# Reading a Binding Site: A Small Helical Binder on an Acyltransferase

An arginine is the most distinctive residue of this site: more of the starting binder gathers around it than around any other target residue. It belongs to a putative N-acyltransferase of the GNAT family, enzymes that typically move an acyl group from acyl-coenzyme A to an amine. The binder is a 63-residue helical miniprotein. Nothing here was measured in a laboratory; the structures and the effects on binding are all computed.

Target, putative GNAT family N-acyltransferase from Sinobacterium: MTTLNSSKIKVQPVNWFNYQKELTEIRTKVFIEEQSCPPDEEWDEYDRSSKHFIAYQDDIVLGCGRLMESGQIGRMAVYKHARGLGVGGAILATIVKYCAANNIENVMLNAQTHAIGFYQRYGFEATGDTFMEAGIPHQKMTLSN

Starting binder, the first parent sequence: MKKTQEELDKFAQENALKIAELLEKEDYDGFLEFALEKLGDKEDAEEMLKEAKDASPAGKGNR

Folding the sequences together gives this model.
Amino acid sequence: MTTLNSSKIKVQPVNWFNYQKELTEIRTKVFIEEQSCPPDEEWDEYDRSSKHFIAYQDDIVLGCGRLMESGQIGRMAVYKHARGLGVGGAILATIVKYCAANNIENVMLNAQTHAIGFYQRYGFEATGDTFMEAGIPHQKMTLSN
Amino acid sequence: MKKTQEELDKFAQENALKIAELLEKEDYDGFLEFALEKLGDKEDAEEMLKEAKDASPAGKGNR
Repeated sequence: MTTLNSSKIKVQPVNWFNYQKELTEIRTKVFIEEQSCPPDEEWDEYDRSSKHFIAYQDDIVLGCGRLMESGQIGRMAVYKHARGLGVGGAILATIVKYCAANNIENVMLNAQTHAIGFYQRYGFEATGDTFMEAGIPHQKMTLSN
Repeated sequence: MKKTQEELDKFAQENALKIAELLEKEDYDGFLEFALEKLGDKEDAEEMLKEAKDASPAGKGNR
């Protein structure tokens, strides 16, 4: 039996109540432990009402993302060992398709400025002024109609 | 035949759903074929794919 090579990345839309454990583990590892986000700033009231997305490969969890009812994408996280493999792109692409299929308008996000190029490749456009959040420069990006 | 950054951004904006459909399926060859046809330059298409795959916003980006 040879070792199974990597299959395609699968991204599954999930709700908070059924997947809270997995989402919490990913975001704790990436945002709280790795990025030093204060724990009381990571969790907010929008988690309960948002659509969440979990990325898998061969049943191994690799990352997640969040889409708020407003159309705001956020909480995009990929485990460090899985970066550079297209996981973030798969999550983002899935969310964009989801928005189109469900007629969700005003899709936007607040990108750290070093990541603007990544989002531009998916059709997002930077708008407005750069602003600081948690000491990191950000800029709002919107997806065109 | 190389495109400016503004032209690449406009291509992505005009084709966002098609791009998302291709990249959600990890259809990288289909992306390259589509981008090459629209942009007319293989190096532009390859650079766009690299940027769409390599940058992960998770550890450094969108919160």

The arginine is the target's R121. In the starting model, the binder's D9 and E51 both form salt bridges with it, while A12 and M48 lie against it. Nearby, the target offers a lysine, K97, and an aromatic patch that includes F118, Y119 and Y122. As each substitution is introduced, try to guess its effect before reading on.

## Along helix 1, from the lysine to the loop

What does E24D do in the binder's helix 1, where the acidic charge stays but the side chain becomes one carbon shorter? This variant is expected to be a much weaker binder, so the parent sequence is kept. The parent's E24 forms a salt bridge with the target's K97 and lies against A93 and T94. The model gives D24 no reliable placement. The shorter side chain probably reaches K97 less well.

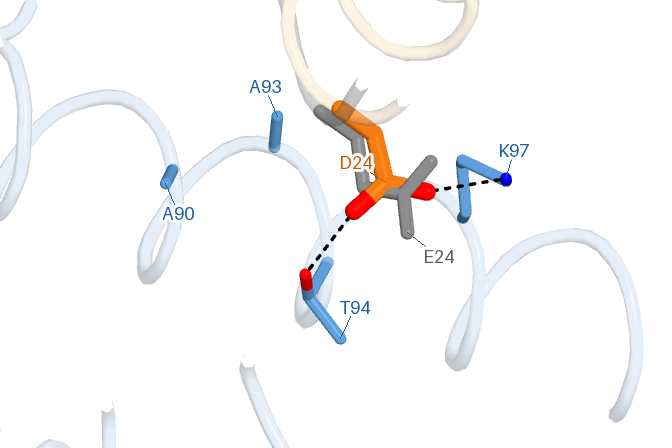
E24D up close, with the old side chain in gray, the new one in orange and the target's A90, A93, T94 and K97 in blue. The close-ups each come from a single predicted structure, whose polar contacts are dashed; the discussion ignores those that don't recur across predictions.

What if the loop just after helix 1 receives E26K, a swap of negative for positive charge? Predicted affinity decreases sharply, and the parent sequence stands. Its E26 rests on the target's K8 and I9 and hydrogen-bonds to the backbone of I9. K26 has no dependable position in the model. A likely factor is that a lysine here would meet the like charge of K8.

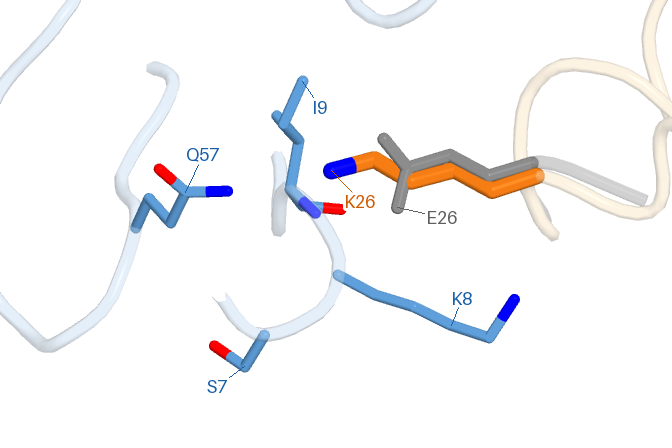
E26K, with the variant laid onto the earlier design's pose, beside the target's S7, K8, I9 and Q57.

Can helix 1 accept Q13N, which keeps the amide but shortens the side chain? The variant ranks far lower, and Q13 remains in the parent sequence. There it sits against the target's G123; for N13, no trustworthy contact can be read. Lost reach may contribute, though one small contact hardly explains so large a predicted drop.

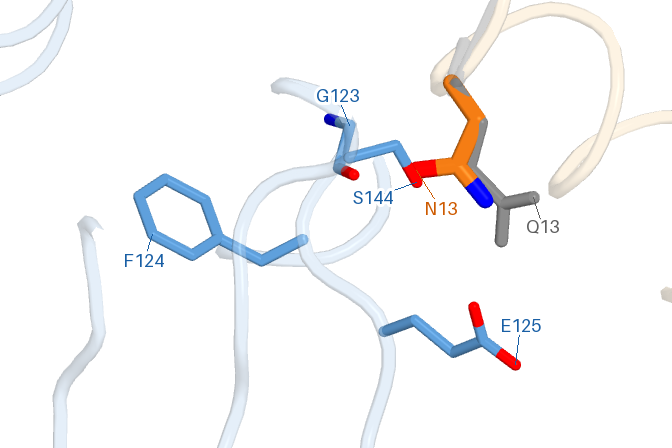
Q13N, with the variant laid onto the earlier design's pose, beside the target's G123, F124, E125 and S144.

And if two lysines enter helix 1 together, as Q13K and L17K? The pair is predicted to impair binding severely, so neither is carried forward. In the parent, Q13 touches the target's G123, and L17 lies on K97 and A100. Neither new lysine settles in the model. Placing positive charge where L17 met K97 looks unfavorable, but the pair cannot show how much each substitution matters.

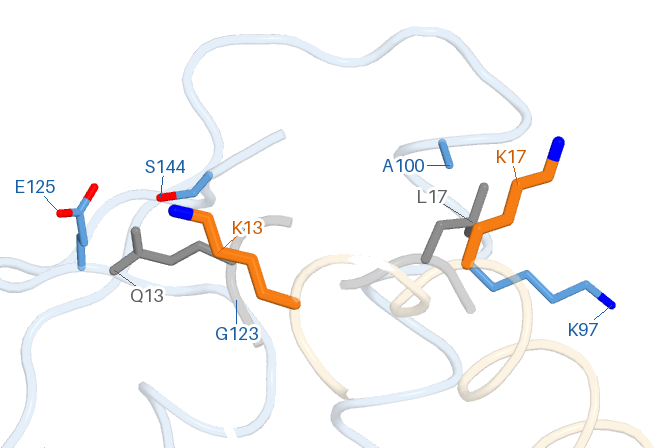
Q13K and L17K, shown with the target's K97, A100, G123, E125 and S144.

## The loop after helix 3

What follows from S56G, which removes a small polar side chain from the loop after helix 3? The variant comes out far behind in the prediction, and the parent sequence is unchanged. S56 only grazes the target's V78 and R83, and G56 has no reliable placement. The contacts do not account for the size of this loss; glycine's extra backbone freedom is one possible cause.

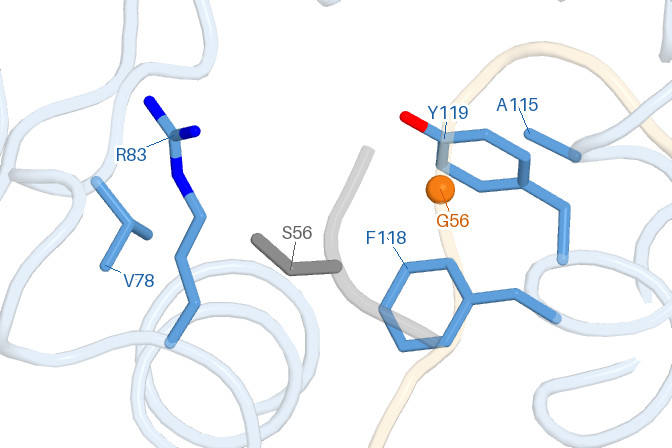
S56G, with the variant laid onto the earlier design's pose, beside the target's V78, R83, A115, F118 and Y119.

What happens when the same loop takes A58R and G61H, two much larger side chains? Together they are expected to make a much weaker binder, and the parent sequence stays. A58 offers a backbone hydrogen bond to the target's Q35, while G61 has no lasting contact. Neither replacement finds a dependable position. Added bulk may disturb the loop, but the two effects cannot be separated.

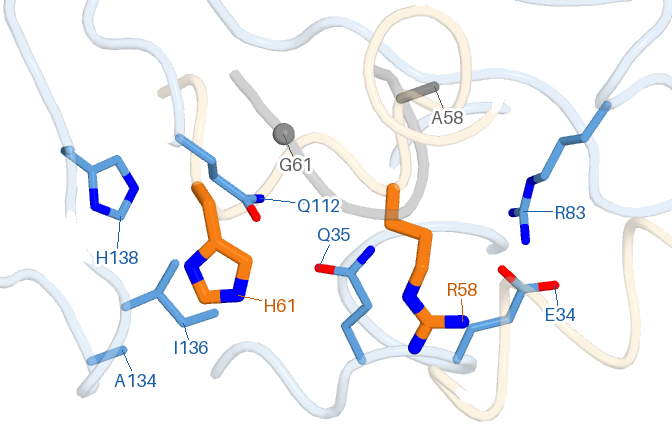
A58R and G61H, shown with the target's E34, Q35, R83, Q112, A134, I136 and H138.

## Helix 3 and helix 1 around R121

What does E51V do in helix 3, where an acidic side chain gives way to a smaller, greasy one? Predicted affinity falls steeply, so E51 is retained. It lies against the target's R121 and forms a salt bridge with it. V51 has no settled pose, and valine cannot supply the negative charge that the arginine met before. That loss is the probable reason.

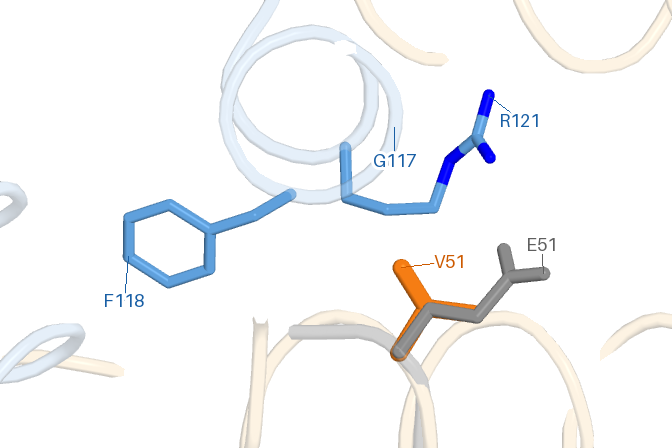
E51V, with the variant laid onto the earlier design's pose, beside the target's G117, F118 and R121.

How does the start of helix 1 respond to L8A and D9Y, one side chain trimmed and the other exchanged for an aromatic? This variant ranks far lower than the parent sequence, which continues unchanged. L8 just brushes the target's R121, whereas D9 forms a salt bridge with it and hydrogen-bonds to Q120. The model places neither A8 nor Y9 with confidence. Tyrosine's bulk and missing charge may hurt, but the paired changes leave the blame undivided.

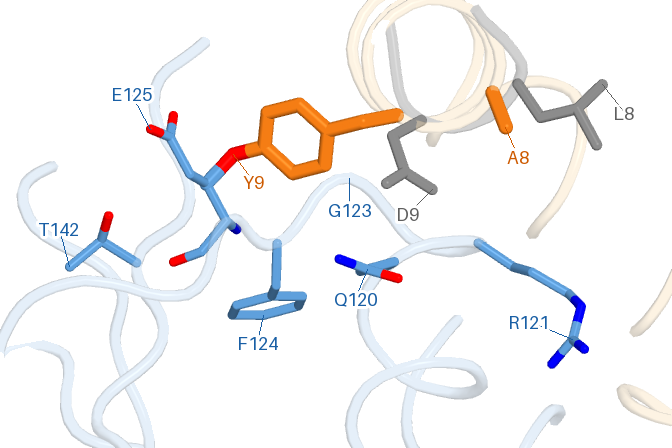
L8A and D9Y, shown with the target's Q120, R121, G123, F124, E125 and T142.

Can A12K, a long charged side chain in place of a methyl group, fit in helix 1? It is predicted to impair binding badly, and A12 stays. The alanine nestles against the target's R121, while K12 has no credible resting place. Lysine is both larger than alanine and positively charged like the arginine, so crowding and repulsion are both plausible.

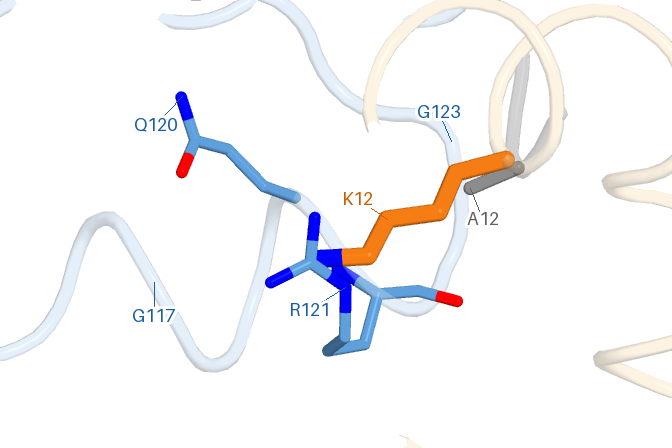
A12K, with the variant laid onto the earlier design's pose, beside the target's G117, Q120, R121 and G123.

What about M48Q in helix 3, which replaces a flexible nonpolar side chain with a polar one of similar length? The variant comes out well behind in the prediction, leaving the parent sequence in place. M48 lies along the target's R121; Q48 is not confidently positioned. A nonpolar side chain may suit this contact better than an amide does.

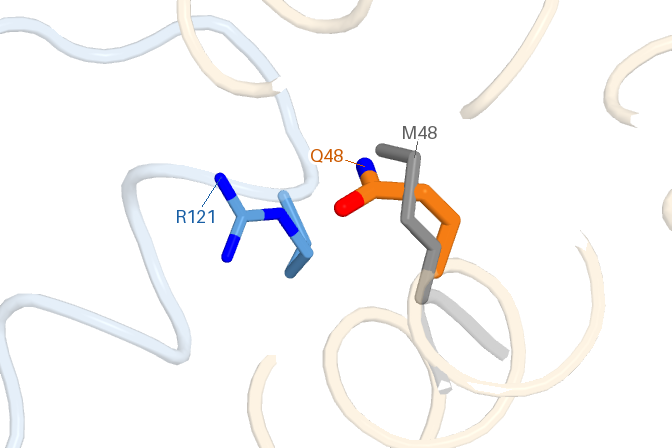
M48Q, with the variant laid onto the earlier design's pose, beside the target's R121.

## The tail, the lysine and the aromatic patch

At the binder's very last residue, what does R63Q do by exchanging a positive charge for a neutral amide? It is expected to be a stronger binder, by a clear margin, and becomes the new parent sequence. R63 had touched the target's C37 and paired with E42, but it also sat close to the positively charged R75. Q63 makes only slight contact with R75 and E133. Relief from that like charge may help, although the loss of the E42 salt bridge means the contacts do not fully explain the gain.

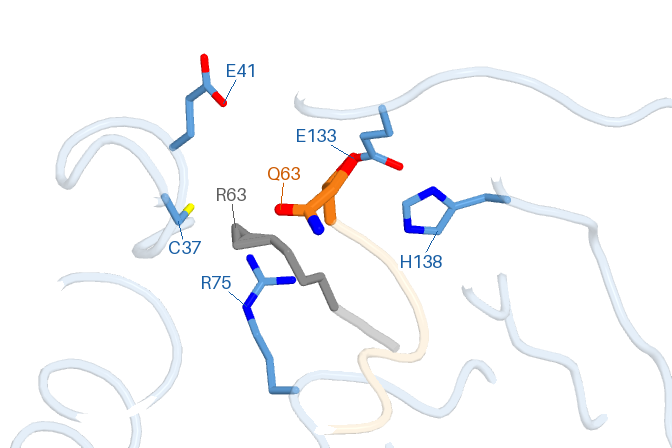
R63Q, with the old binder laid onto the new pose, beside the target's C37, E41, R75, E133 and H138.

What if E24W in helix 1 is combined with A55R in the loop after helix 3? Predicted affinity drops heavily, so the parent sequence, now with Q63, is kept. E24 had its salt bridge with the target's K97, and A55 rested on F118. Neither W24 nor R55 has a trustworthy pose. Tryptophan cannot replace the charge opposite K97, but the arginine's share of the loss remains unknown.

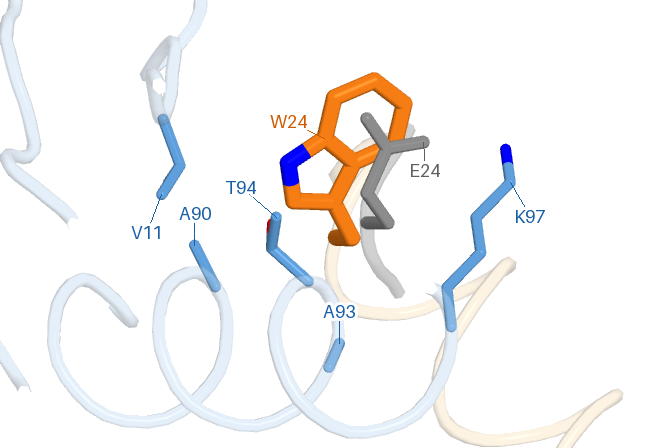
E24W, shown with the target's V11, A90, A93, T94 and K97.

How does the same loop fare with A55F and G61D, an aromatic ring at one position and an acidic side chain at the other? The pair is predicted to improve binding clearly, and both substitutions join the parent sequence. A55 touched only the target's F118, while F55 lies against M76, V78, G88, F118 and Y119. D61 has no lasting contact, as G61 had only a faint one with M76. Elsewhere, the backbone of K53 gains a hydrogen bond with the backbone of G86, and P57 now rests on V30 and offers its backbone to Q35. The larger aromatic surface is the likeliest source of the gain, though G61D has not been tested apart from it.

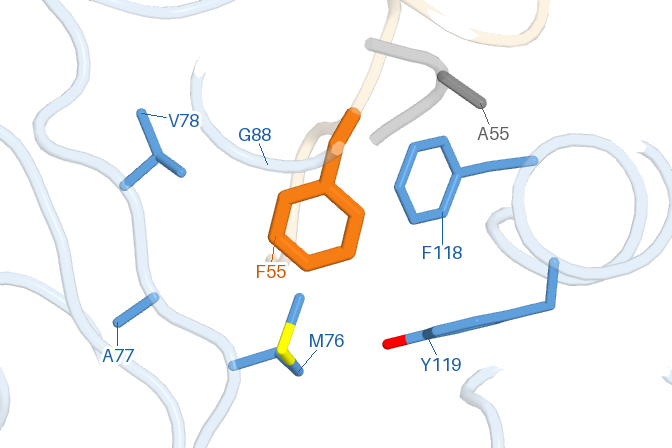
A55F, shown with the target's M76, A77, V78, G88, F118 and Y119.

## The two helices against R121, K97 and Y122

What do Q5N and L23Y do together in helix 1, the first shortening an amide and the second adding a hydroxylated ring? They are expected to give a much weaker binder, and neither is kept. Q5 hydrogen-bonds to the target's R121, and L23 lies on Y122. Both replacements lack a dependable pose. A shorter reach at position 5 and a bulkier, more polar side chain at position 23 are both possible causes, and the pair cannot separate them.

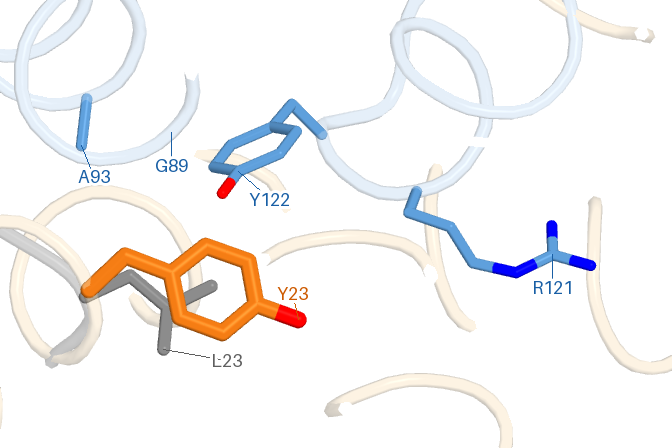
L23Y, with the variant laid onto the earlier design's pose, beside the target's G89, A93, R121 and Y122.

What if D9N removes a charge from helix 1 while G59S adds a small hydroxyl to the loop after helix 3? The variant ranks level with the parent sequence, which is therefore left as it is. D9 had a salt bridge with the target's R121 and a hydrogen bond to Q120. N9 still lies against Q120 and hydrogen-bonds to R121. S59 has no steady contact, and G59 had only grazed H114. Asparagine's remaining polar contacts may largely make up for the lost charge.

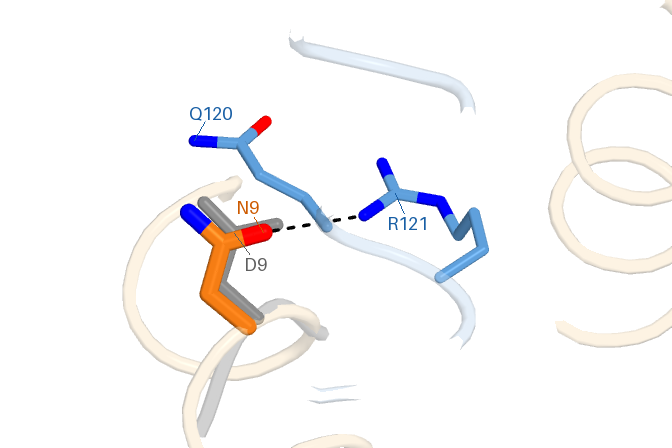
D9N, shown with the target's Q120 and R121.

Can helix 1 carry E14N and E24I, two substitutions that each remove a negative charge? Binding is predicted to be greatly impaired, and the parent sequence holds. E14 has no steady contact with the target, while E24 pairs with K97 and touches A93 and T94. Neither new side chain is placed with confidence. Isoleucine cannot form the salt bridge with K97, which may matter most, though E14N has not been isolated.

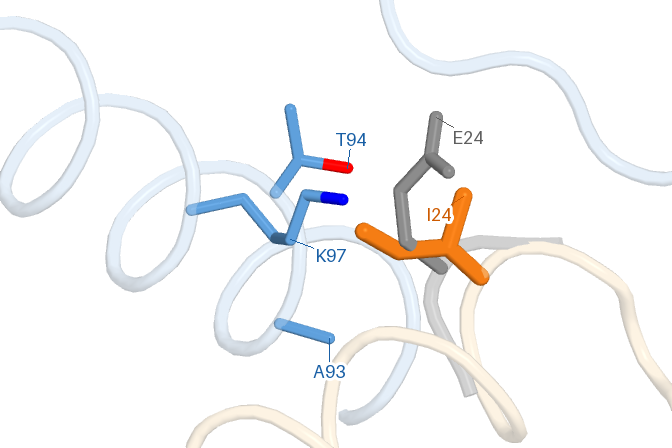
E24I, shown with the target's A93, T94 and K97.

What does A52G do in helix 3, where only a methyl group is removed? The variant ranks far lower, so the alanine stays. A52 rests on the target's Y122 and gives it a backbone hydrogen bond; G52 has no reliable pose. Glycine lacks the methyl group and tends to loosen a helix, so either change could contribute.

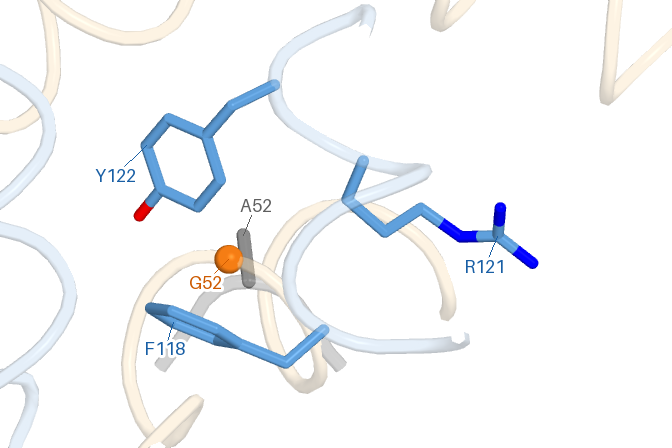
A52G, with the variant laid onto the earlier design's pose, beside the target's F118, R121 and Y122.

And what does D9P do when it puts a proline into helix 1? It comes out far behind in the prediction, and D9 is retained. The aspartate's contacts with the target's Q120 and R121 have no confident counterpart for P9. Proline offers neither charge nor a polar side chain, and it fits poorly within most helices, so it could harm both the contact and the fold.

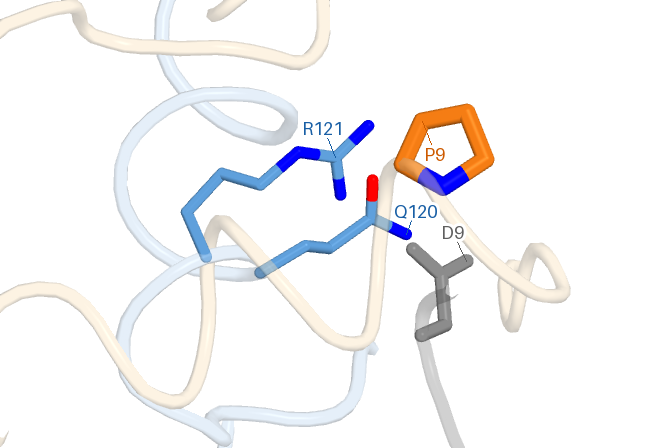
D9P, with the variant laid onto the earlier design's pose, beside the target's Q120 and R121.

## The complete interface

The best sequence overall combines R63Q, A55F and G61D, and its predicted affinity is far higher than that of the starting binder: MKKTQEELDKFAQENALKIAELLEKEDYDGFLEFALEKLGDKEDAEEMLKEAKDFSPAGKDNQ

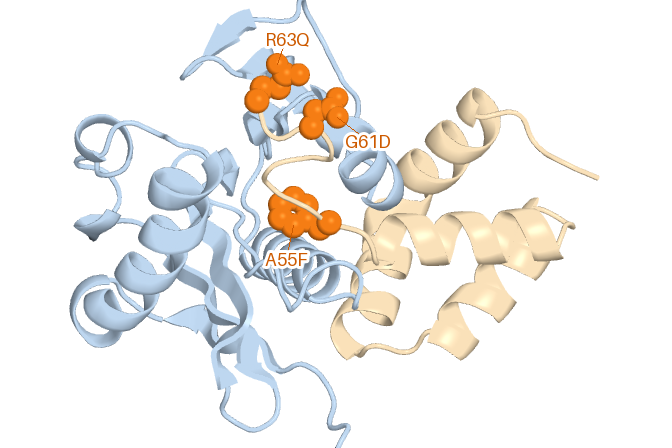
The whole final complex, with the target in pale blue, the binder in pale orange and the side chains that differ from the start as orange spheres.

## What this target wants from a binder

Around the target's R121, the predictions favor polar or acidic side chains beside compact or nonpolar ones. E51 supplies a negative charge, and valine does not replace it. Position 9 is more tolerant: aspartate and asparagine rank alike, the latter tested alongside G59S, while proline fares badly. Alanine at 12 and methionine at 48 are favored over lysine and glutamine, respectively.

Opposite K97, position 24 calls for a glutamate. Aspartate alone does poorly, and tryptophan and isoleucine also fail to help in their respective pairs, which suggests that both charge and length matter. Near K8 and I9, E26 is likewise favored over lysine.

Against Y122, the models favor L23 and A52. The evidence for alanine over glycine is direct, whereas L23Y was tested only with Q5N. On the patch around F118 and Y119, a broad aromatic side chain at position 55 looks valuable, with the reservation that it arrived with G61D. Arginine there is unpromising, but was tried only beside E24W.

At the tail, neutral Q63 is favored over arginine near R75. Things to avoid are added positive charge near R121, K97 or K8, proline in helix 1, and glycine at 52 or 56. The case of S56 adds a caution: a residue with little contact can still matter greatly in the prediction, for reasons the contacts do not show.